# A nanobody against thioredoxin-like protein 4A

The target, thioredoxin-like protein 4A from Colletotrichum (possibly a single domain of it): MGSIVIPHLNSGWHVDQAILSEEERLVVIRFGRDADPSCMQQDEVLYRISERVKNFAVIYVCDIDQVPDFNQMYELYDPCTIMFFFRNKHMMVDFGTGNNNKVRRRHNPS

The starting nanobody, numbered sequentially along the chain: EVQLVESGGGLVQAGGSLRLSCVASGIGARLDIMAWYRQPPGNERDWVATIGSGLTLYADSVKGRFTVSRDNAKNTLYLQMNSLEPEDTATYYCWDFFRDIWGQGTLVTVSS

Computed backbone of the complex, before any changes:
Amino acid sequence: MGSIVIPHLNSGWHVDQAILSEEERLVVIRFGRDADPSCMQQDEVLYRISERVKNFAVIYVCDIDQVPDFNQMYELYDPCTIMFFFRNKHMMVDFGTGNNNKVRRRHNPS
Amino acid sequence: EVQLVESGGGLVQAGGSLRLSCVASGIGARLDIMAWYRQPPGNERDWVATIGSGLTLYADSVKGRFTVSRDNAKNTLYLQMNSLEPEDTATYYCWDFFRDIWGQGTLVTVSS
Repeated sequence: MGSIVIPHLNSGWHVDQAILSEEERLVVIRFGRDADPSCMQQDEVLYRISERVKNFAVIYVCDIDQVPDFNQMYELYDPCTIMFFFRNKHMMVDFGTGNNNKVRRRHNPS
Repeated sequence: EVQLVESGGGLVQAGGSLRLSCVASGIGARLDIMAWYRQPPGNERDWVATIGSGLTLYADSVKGRFTVSRDNAKNTLYLQMNSLEPEDTATYYCWDFFRDIWGQGTLVTVSS
């Protein structure tokens, strides 16, 4: 359910525009596949909170097969990765597992 | 398993200050993207402030008066509230963005 209704970013250009267009809001992008069970679980949470966070965040999903542009750059090797961008920079977020060690970089247009 | 507990609320006169705390406890507790919300009497819960790594955002109504901060070693989120107005009267809640969990709230009453 959540994966169907969350806005999809269908190209590297759309990902770039989503990140660059937000000056004052957090951009949240789930990279993965709509049919992957872990993505489905995360997408349900993201959809449920989307109205609550609308004043400070926007939420998108992106298919890593259709849009492979960022896979190496952001090390999108897991079936489901949630990334956070603020003012054209990605953020490190720790989910309590210790796996949030991605290198901090500026988002570069694809 | 992670629980959030707010404290520091109370009665204060207009123009006064209060500092709220929100402690996260439990296995795997740590602070990532956290927010403060408030619910005025008879009204909906409104966003106040959000904090994350490299990120601090405020609602327009509290900018310049409220400061959100955190102490990661203590798993504690703070809200420093200065120049309080009667319109700031509300129950204040902390919220964990990814876990989608709330604290039980702490009441702030600002008298004129």

Every structure and binding outcome described here came from computation, not from experiment.

1. The D100R variant was predicted to bind the target far less avidly than the running best, here the starting design. Asp100, in the binder's CDR3, had formed salt bridges with Arg48 and Arg52 on a target helix and rested against Ile49. With arginine, the complex could not be modelled reliably. The likely cause was charge reversal, which replaced attraction to these arginines with repulsion. Asp100 was retained.

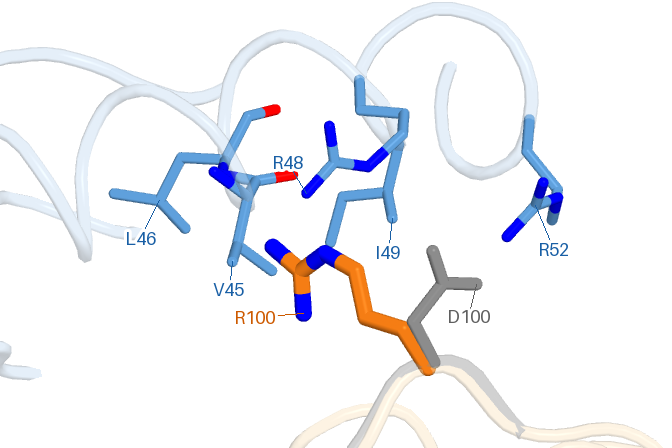
D100R overlaid on the earlier design's pose near target Arg48, Ile49 and Arg52, with the old side chain gray, the new one orange and target residues blue. Throughout, dashed lines are the polar contacts of just the one model drawn; the description keeps to bonds found in a majority of the models.

2. With G28L, the predicted affinity stayed about where it was. Gly28 in CDR1 had only grazed the target's Gly96, and leucine found no lasting contact. A hydrophobic side chain helps mainly when it is buried, and this one apparently had nothing to lie against. The swap was set aside.

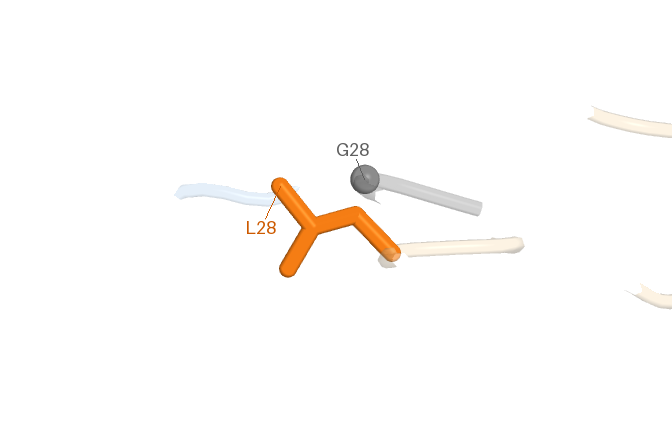
G28L, with no target residue near enough to be drawn.

3. L55I made predicted binding stronger. Leu55 in CDR2 had lain against Leu26, Phe86 and Met91, a hydrophobic patch on the target's strands, and isoleucine met the same partners. Elsewhere, the binder's Asp32 lost its hydrogen bond to the backbone of target Asp94. These contacts did not explain the gain, although branching nearer the backbone may have improved the fit. This variant became the running best.

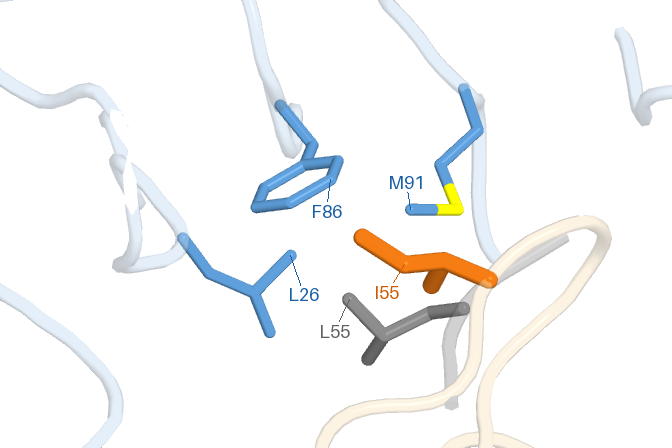
L55I beside target Leu26, Phe86 and Met91.

4. The D32W variant was expected to bind about as well as the running best. Asp32 in CDR1 had touched Val93 in a target loop, and the broad indole ring extended that contact to Asp94 and Phe95. The binder's neighbouring Ile33, however, lost Val93, so one contact may have been traded for another. The swap was not adopted in this round.

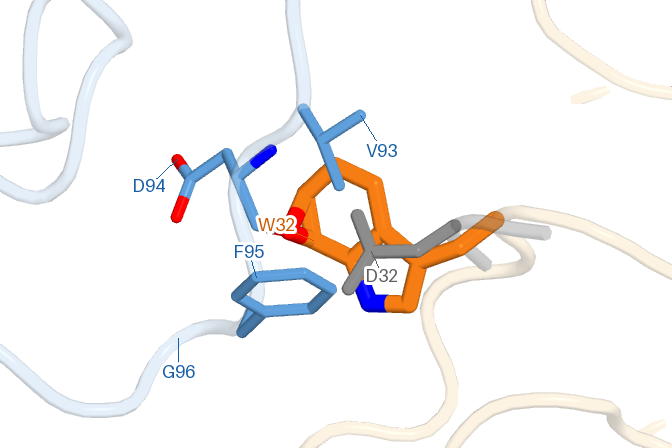
D32W with target Val93, Asp94, Phe95 and Gly96.

5. With G28T, the modelled affinity was essentially unchanged. Neither glycine nor the small, polar threonine held a persistent contact with the target. As with leucine, the side chain seemed to lie outside the interface, and the running best stood.

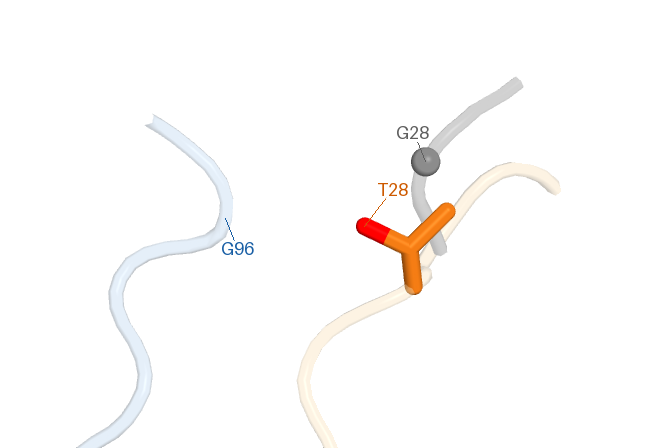
G28T near target Gly96, with the old binder overlaid on the new pose.

6. D32Y made predicted binding no different. Tyrosine leaned on the target's Phe95, whereas aspartate had touched Val93. The binder's Arg30 lost a salt bridge to target Asp94, and its Ile33 and Phe98 both came away from Val93. The ring appeared to redistribute contacts along the loop without net benefit, and it was not kept.

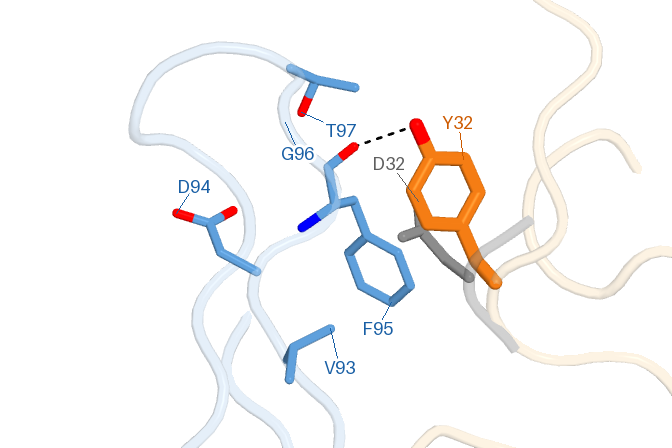
D32Y beside the target loop from Val93 to Thr97.

7. The D32E variant was predicted to bind about as avidly as the running best. The longer glutamate kept the contact with target Val93, reached Asp94 and hydrogen-bonded to its backbone. It also brought its negative charge close to that of Asp94, while the binder's Phe98 lost Val93. Gains and costs plausibly cancelled, and Asp32 remained.

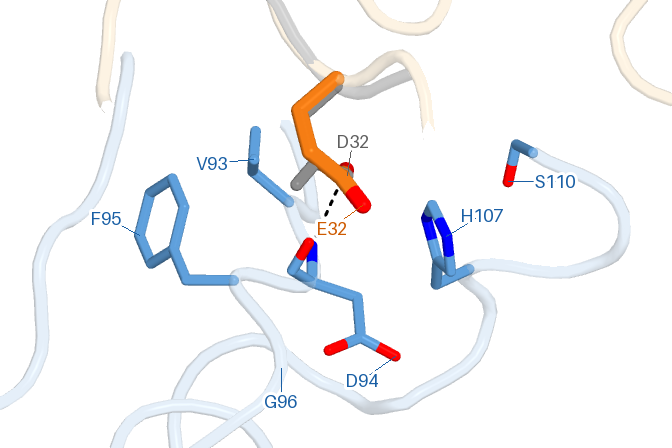
D32E with target Val93, Asp94, Phe95 and Gly96.

8. With R30N, the computed affinity held roughly level. Arg30 in CDR1 had formed a salt bridge with target Asp94, whereas the short, neutral asparagine had no stable partner. The binder's Ser53 gained a hydrogen bond to the backbone of target Met92, and Ile33 lost Val93. The salt bridge seemed dispensable, as ion pairs exposed to water often are. The swap was not taken forward.

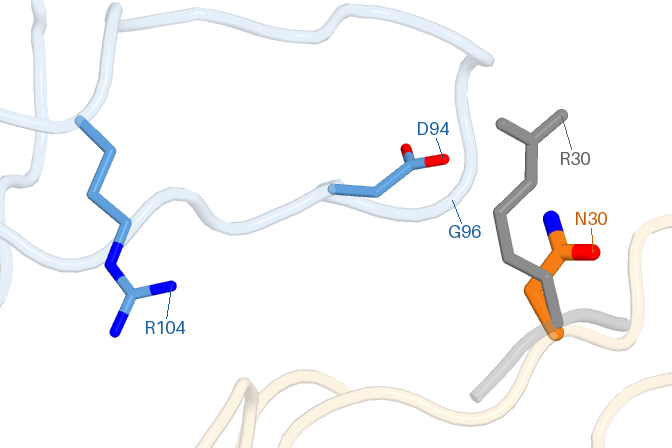
R30N with target Asp94, Gly96 and Arg104.

9. I33R made predicted binding far weaker. Ile33 in CDR1 had nestled against the target's Phe84 and Val93, and the arginine variant yielded no trustworthy bound structure. Placing a charge among these nonpolar groups would strip it of water without offering a countercharge, which probably accounted for the loss. Ile33 stayed.

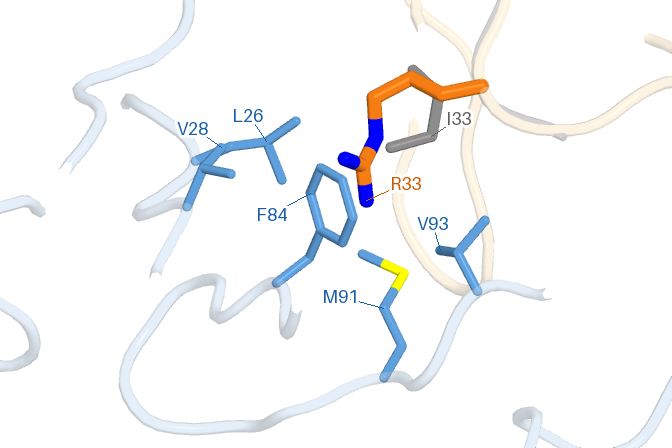
I33R overlaid on the earlier design's pose, among target Leu26, Val28, Phe84, Met91 and Val93.

10. The D100P variant was expected to bind less avidly than the running best. Proline preserved the contact with target Ile49 but could not replace the salt bridges from Asp100 to Arg48 and Arg52. Removing the negative charge therefore appeared costly even without reversing it, though proline may also have constrained CDR3. The swap was discarded.

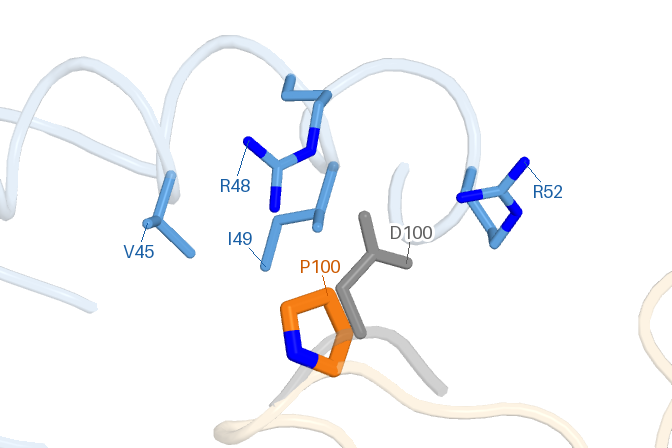
D100P facing target Val45, Arg48, Ile49 and Arg52.

11. With D32N, the predicted affinity stayed much as it was. Aspartate had rested on target Val93, while its neutral counterpart only brushed Val93 and Asp94, and the binder's Ile33 again lost Val93. Removing the charge brought no net gain, suggesting that repulsion from Asp94 had not been a major handicap. The running best was unchanged.

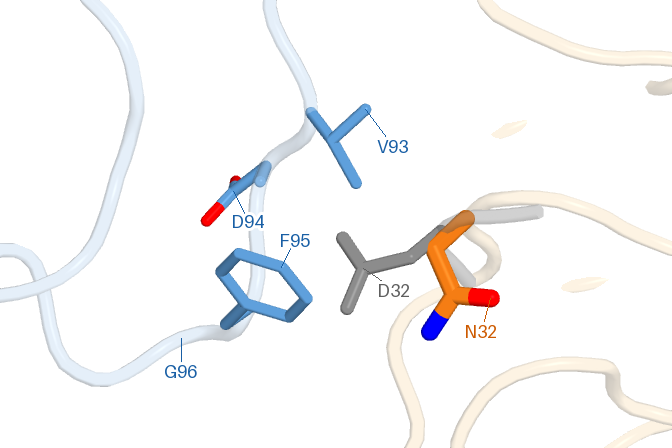
D32N near target Val93, Asp94, Phe95 and Gly96.

12. R99W made no appreciable difference to modelled binding. Arg99 in CDR3 had scarcely reached the target's Phe95, and tryptophan settled on no target residue. As in round 8, the binder's Ser53 gained a hydrogen bond to the Met92 backbone and Ile33 lost Val93. Position 99 seemed too peripheral to make use of a large ring, and arginine was kept.

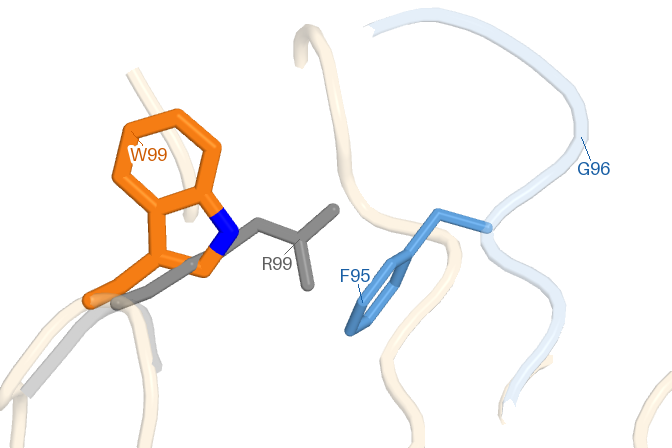
R99W with target Phe95 and Gly96.

13. The I55W variant was predicted to bind less avidly than the running best. Tryptophan still touched target Leu26 and Met91 but gave up the contact that isoleucine had made with Phe86. A new salt bridge between binder Lys63 and target Glu24 did not make up the deficit, and Ile33 lost Val93. The rigid ring was probably too bulky to sit well on this patch, and Ile55 remained.

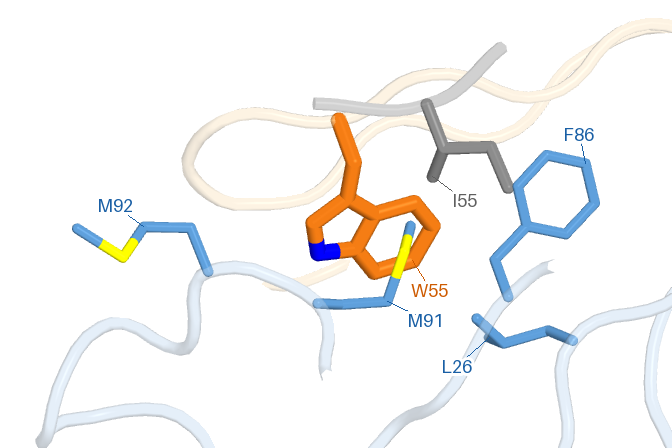
I55W beside target Leu26, Phe86, Met91 and Met92.

14. With G52A, the predicted affinity rose. Gly52 in CDR2 had made no consistent contact, whereas the methyl group of alanine lightly touched the target's Leu26 and Met91. So modest a contact left the reason uncertain: the methyl may have filled a small hydrophobic gap, or alanine may have steadied the loop by limiting backbone freedom. The variant, carrying L55I and G52A, became the running best.

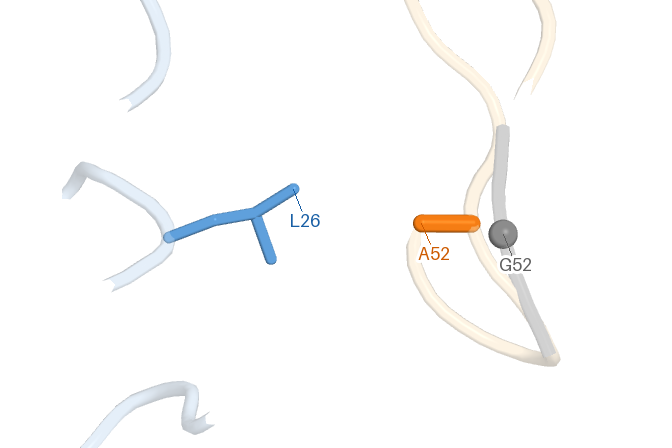
G52A next to target Leu26.

15. D32Y and I55V together left predicted binding about the same. Tyr32 kept the contact with target Val93 and added a hydrogen bond to the Asp94 backbone. Val55, one carbon smaller than isoleucine, held Phe86 but lost Met91. The swaps may have offset each other, or each may have mattered little. Neither was carried forward.

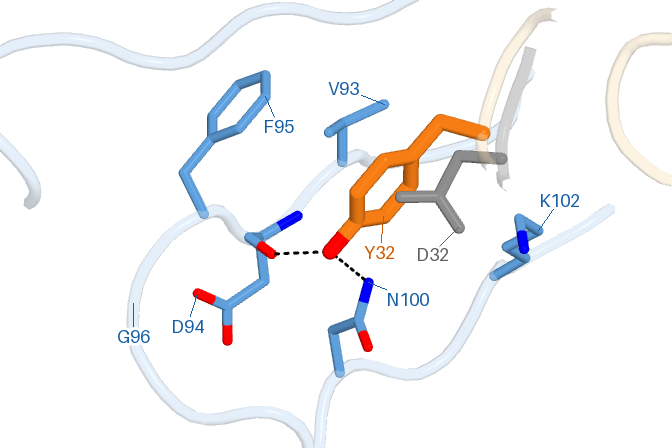
D32Y with target Val93, Asp94, Phe95 and Asn100.

16. The variant with L57I and F97P was expected to bind less avidly than the running best. Ile57 in CDR2 met target Leu26 and Phe86, just as leucine had. Phe97 in CDR3 had pressed against Ile49, Val53 and Phe84, but proline only skimmed the first two. Elsewhere, binder Ala35 gained target Phe56, and Phe98 exchanged Val93 for Ile49. Loss of the aromatic ring was the more plausible cause, although neither swap was tested alone. Both were dropped.

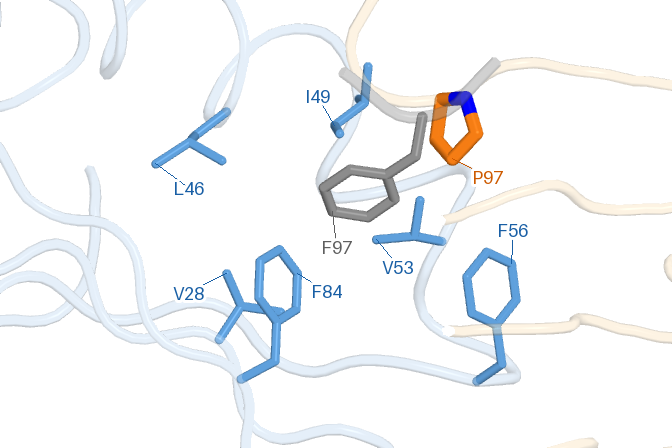
F97P among target Val28, Ile49, Val53, Phe56 and Phe84.

17. With D100F, the predicted affinity fell sharply. Phenylalanine lay against target Ile49 and Arg52, but the salt bridges from Asp100 to Arg48 and Arg52 were gone. Arginine, proline and phenylalanine had all fared worse than aspartate, which pointed to the missing carboxylate as the common cause. Asp100 was again retained.

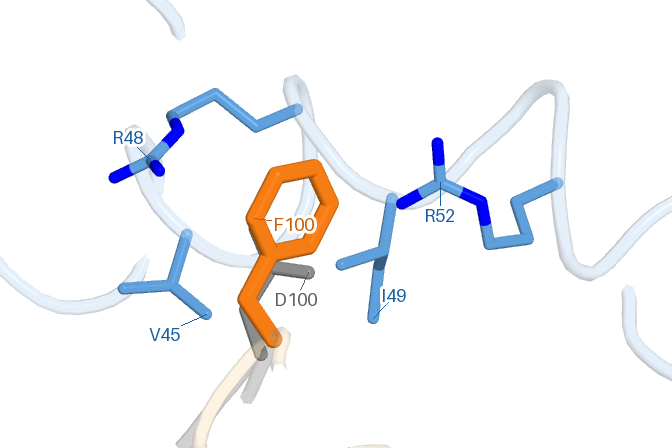
D100F facing target Val45, Arg48, Ile49 and Arg52.

18. I33F made computed binding neither clearly stronger nor weaker. Ile33 had touched target Phe84 in the running best, and phenylalanine added Leu26 and Phe56. The contacts did not explain why this wider reach brought no gain. Set beside I33R, the result suggested that nonpolar character mattered more here than exact shape. The swap was not kept.

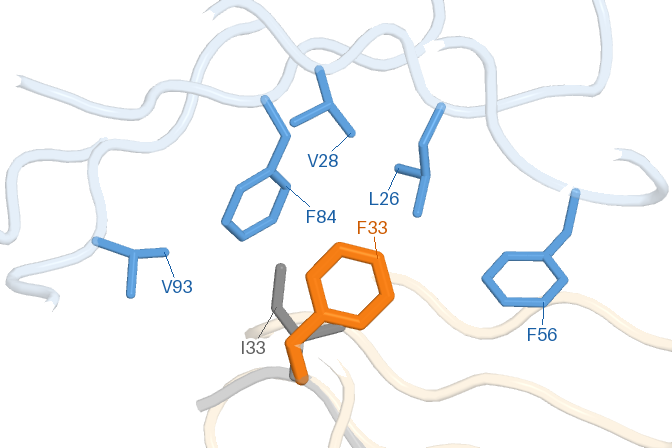
I33F among target Leu26, Val28, Phe56, Phe84 and Val93.

19. The variant with G28T and D32W was predicted to bind more avidly than the running best. Thr28, like glycine, had no enduring target contact. Where Asp32 had touched only Val93, tryptophan spread over target Phe84, Val93, Asp94 and Asn100 and hydrogen-bonded to the Asp94 backbone. Binder Ile33 also gained Leu26, and Phe97 gained Val28. The new contacts centred on tryptophan, but each swap had been neutral alone before Ala52 was present. The gain could thus have depended on the pairing, on Ala52 or on both, and neither swap could be credited separately. Both were kept.

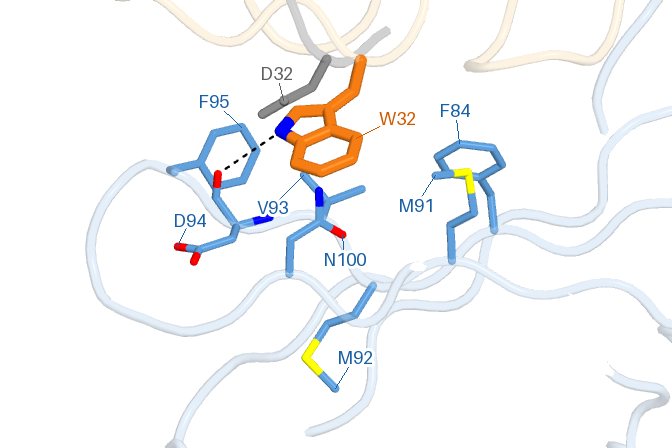
D32W with target Phe84, Val93, Asp94 and Asn100.

The best design overall carried G28T, D32W, G52A and L55I. Its interface was modelled with confidence, and it was predicted to bind far more strongly than the starting nanobody.

Its sequence: EVQLVESGGGLVQAGGSLRLSCVASGITARLWIMAWYRQPPGNERDWVATIASGITLYADSVKGRFTVSRDNAKNTLYLQMNSLEPEDTATYYCWDFFRDIWGQGTLVTVSS

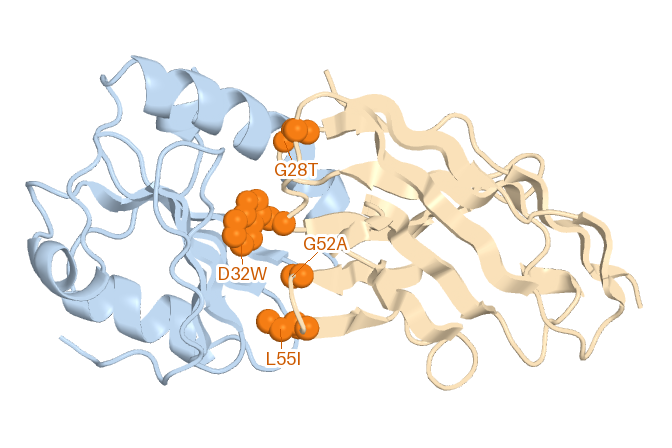
The whole final complex, with the target pale blue, the binder pale orange and the side chains that differ from the start as orange spheres.

Taken together, the predictions favored a broad nonpolar surface with an acidic anchor. The anchor was the binder's Asp100, paired with target Arg48 and Arg52, and every replacement tried there weakened predicted binding. Beside it, binder Trp95 and Phe97 covered Ile49 and Val53 on the target helix, and Phe98 reached Ile82, Val93 and Phe95. Binder Tyr37 and Trp102 lay against target Arg52, and Trp47 and Thr50 against Phe56. Of these supporting residues only Phe97 was varied, in a double swap, so their importance was inferred mainly from the structure.

Against Leu26, Phe84, Phe86 and Met91 on the target's strands, the predictions favored hydrophobic side chains of suitable size: isoleucine or phenylalanine at binder position 33, alanine at 52 and isoleucine at 55, with Leu57 alongside. Position 32, facing the target loop around Asp94, tolerated acidic, neutral polar and aromatic residues, and tryptophan accompanied a gain only with Thr28 and Ala52 present. Single swaps at the peripheral positions 28, 30 and 99 changed little. The predictions argued against losing the acid at 100, placing a positive charge at 33, crowding 55 with tryptophan and, less certainly, giving up the aromatic ring at 97.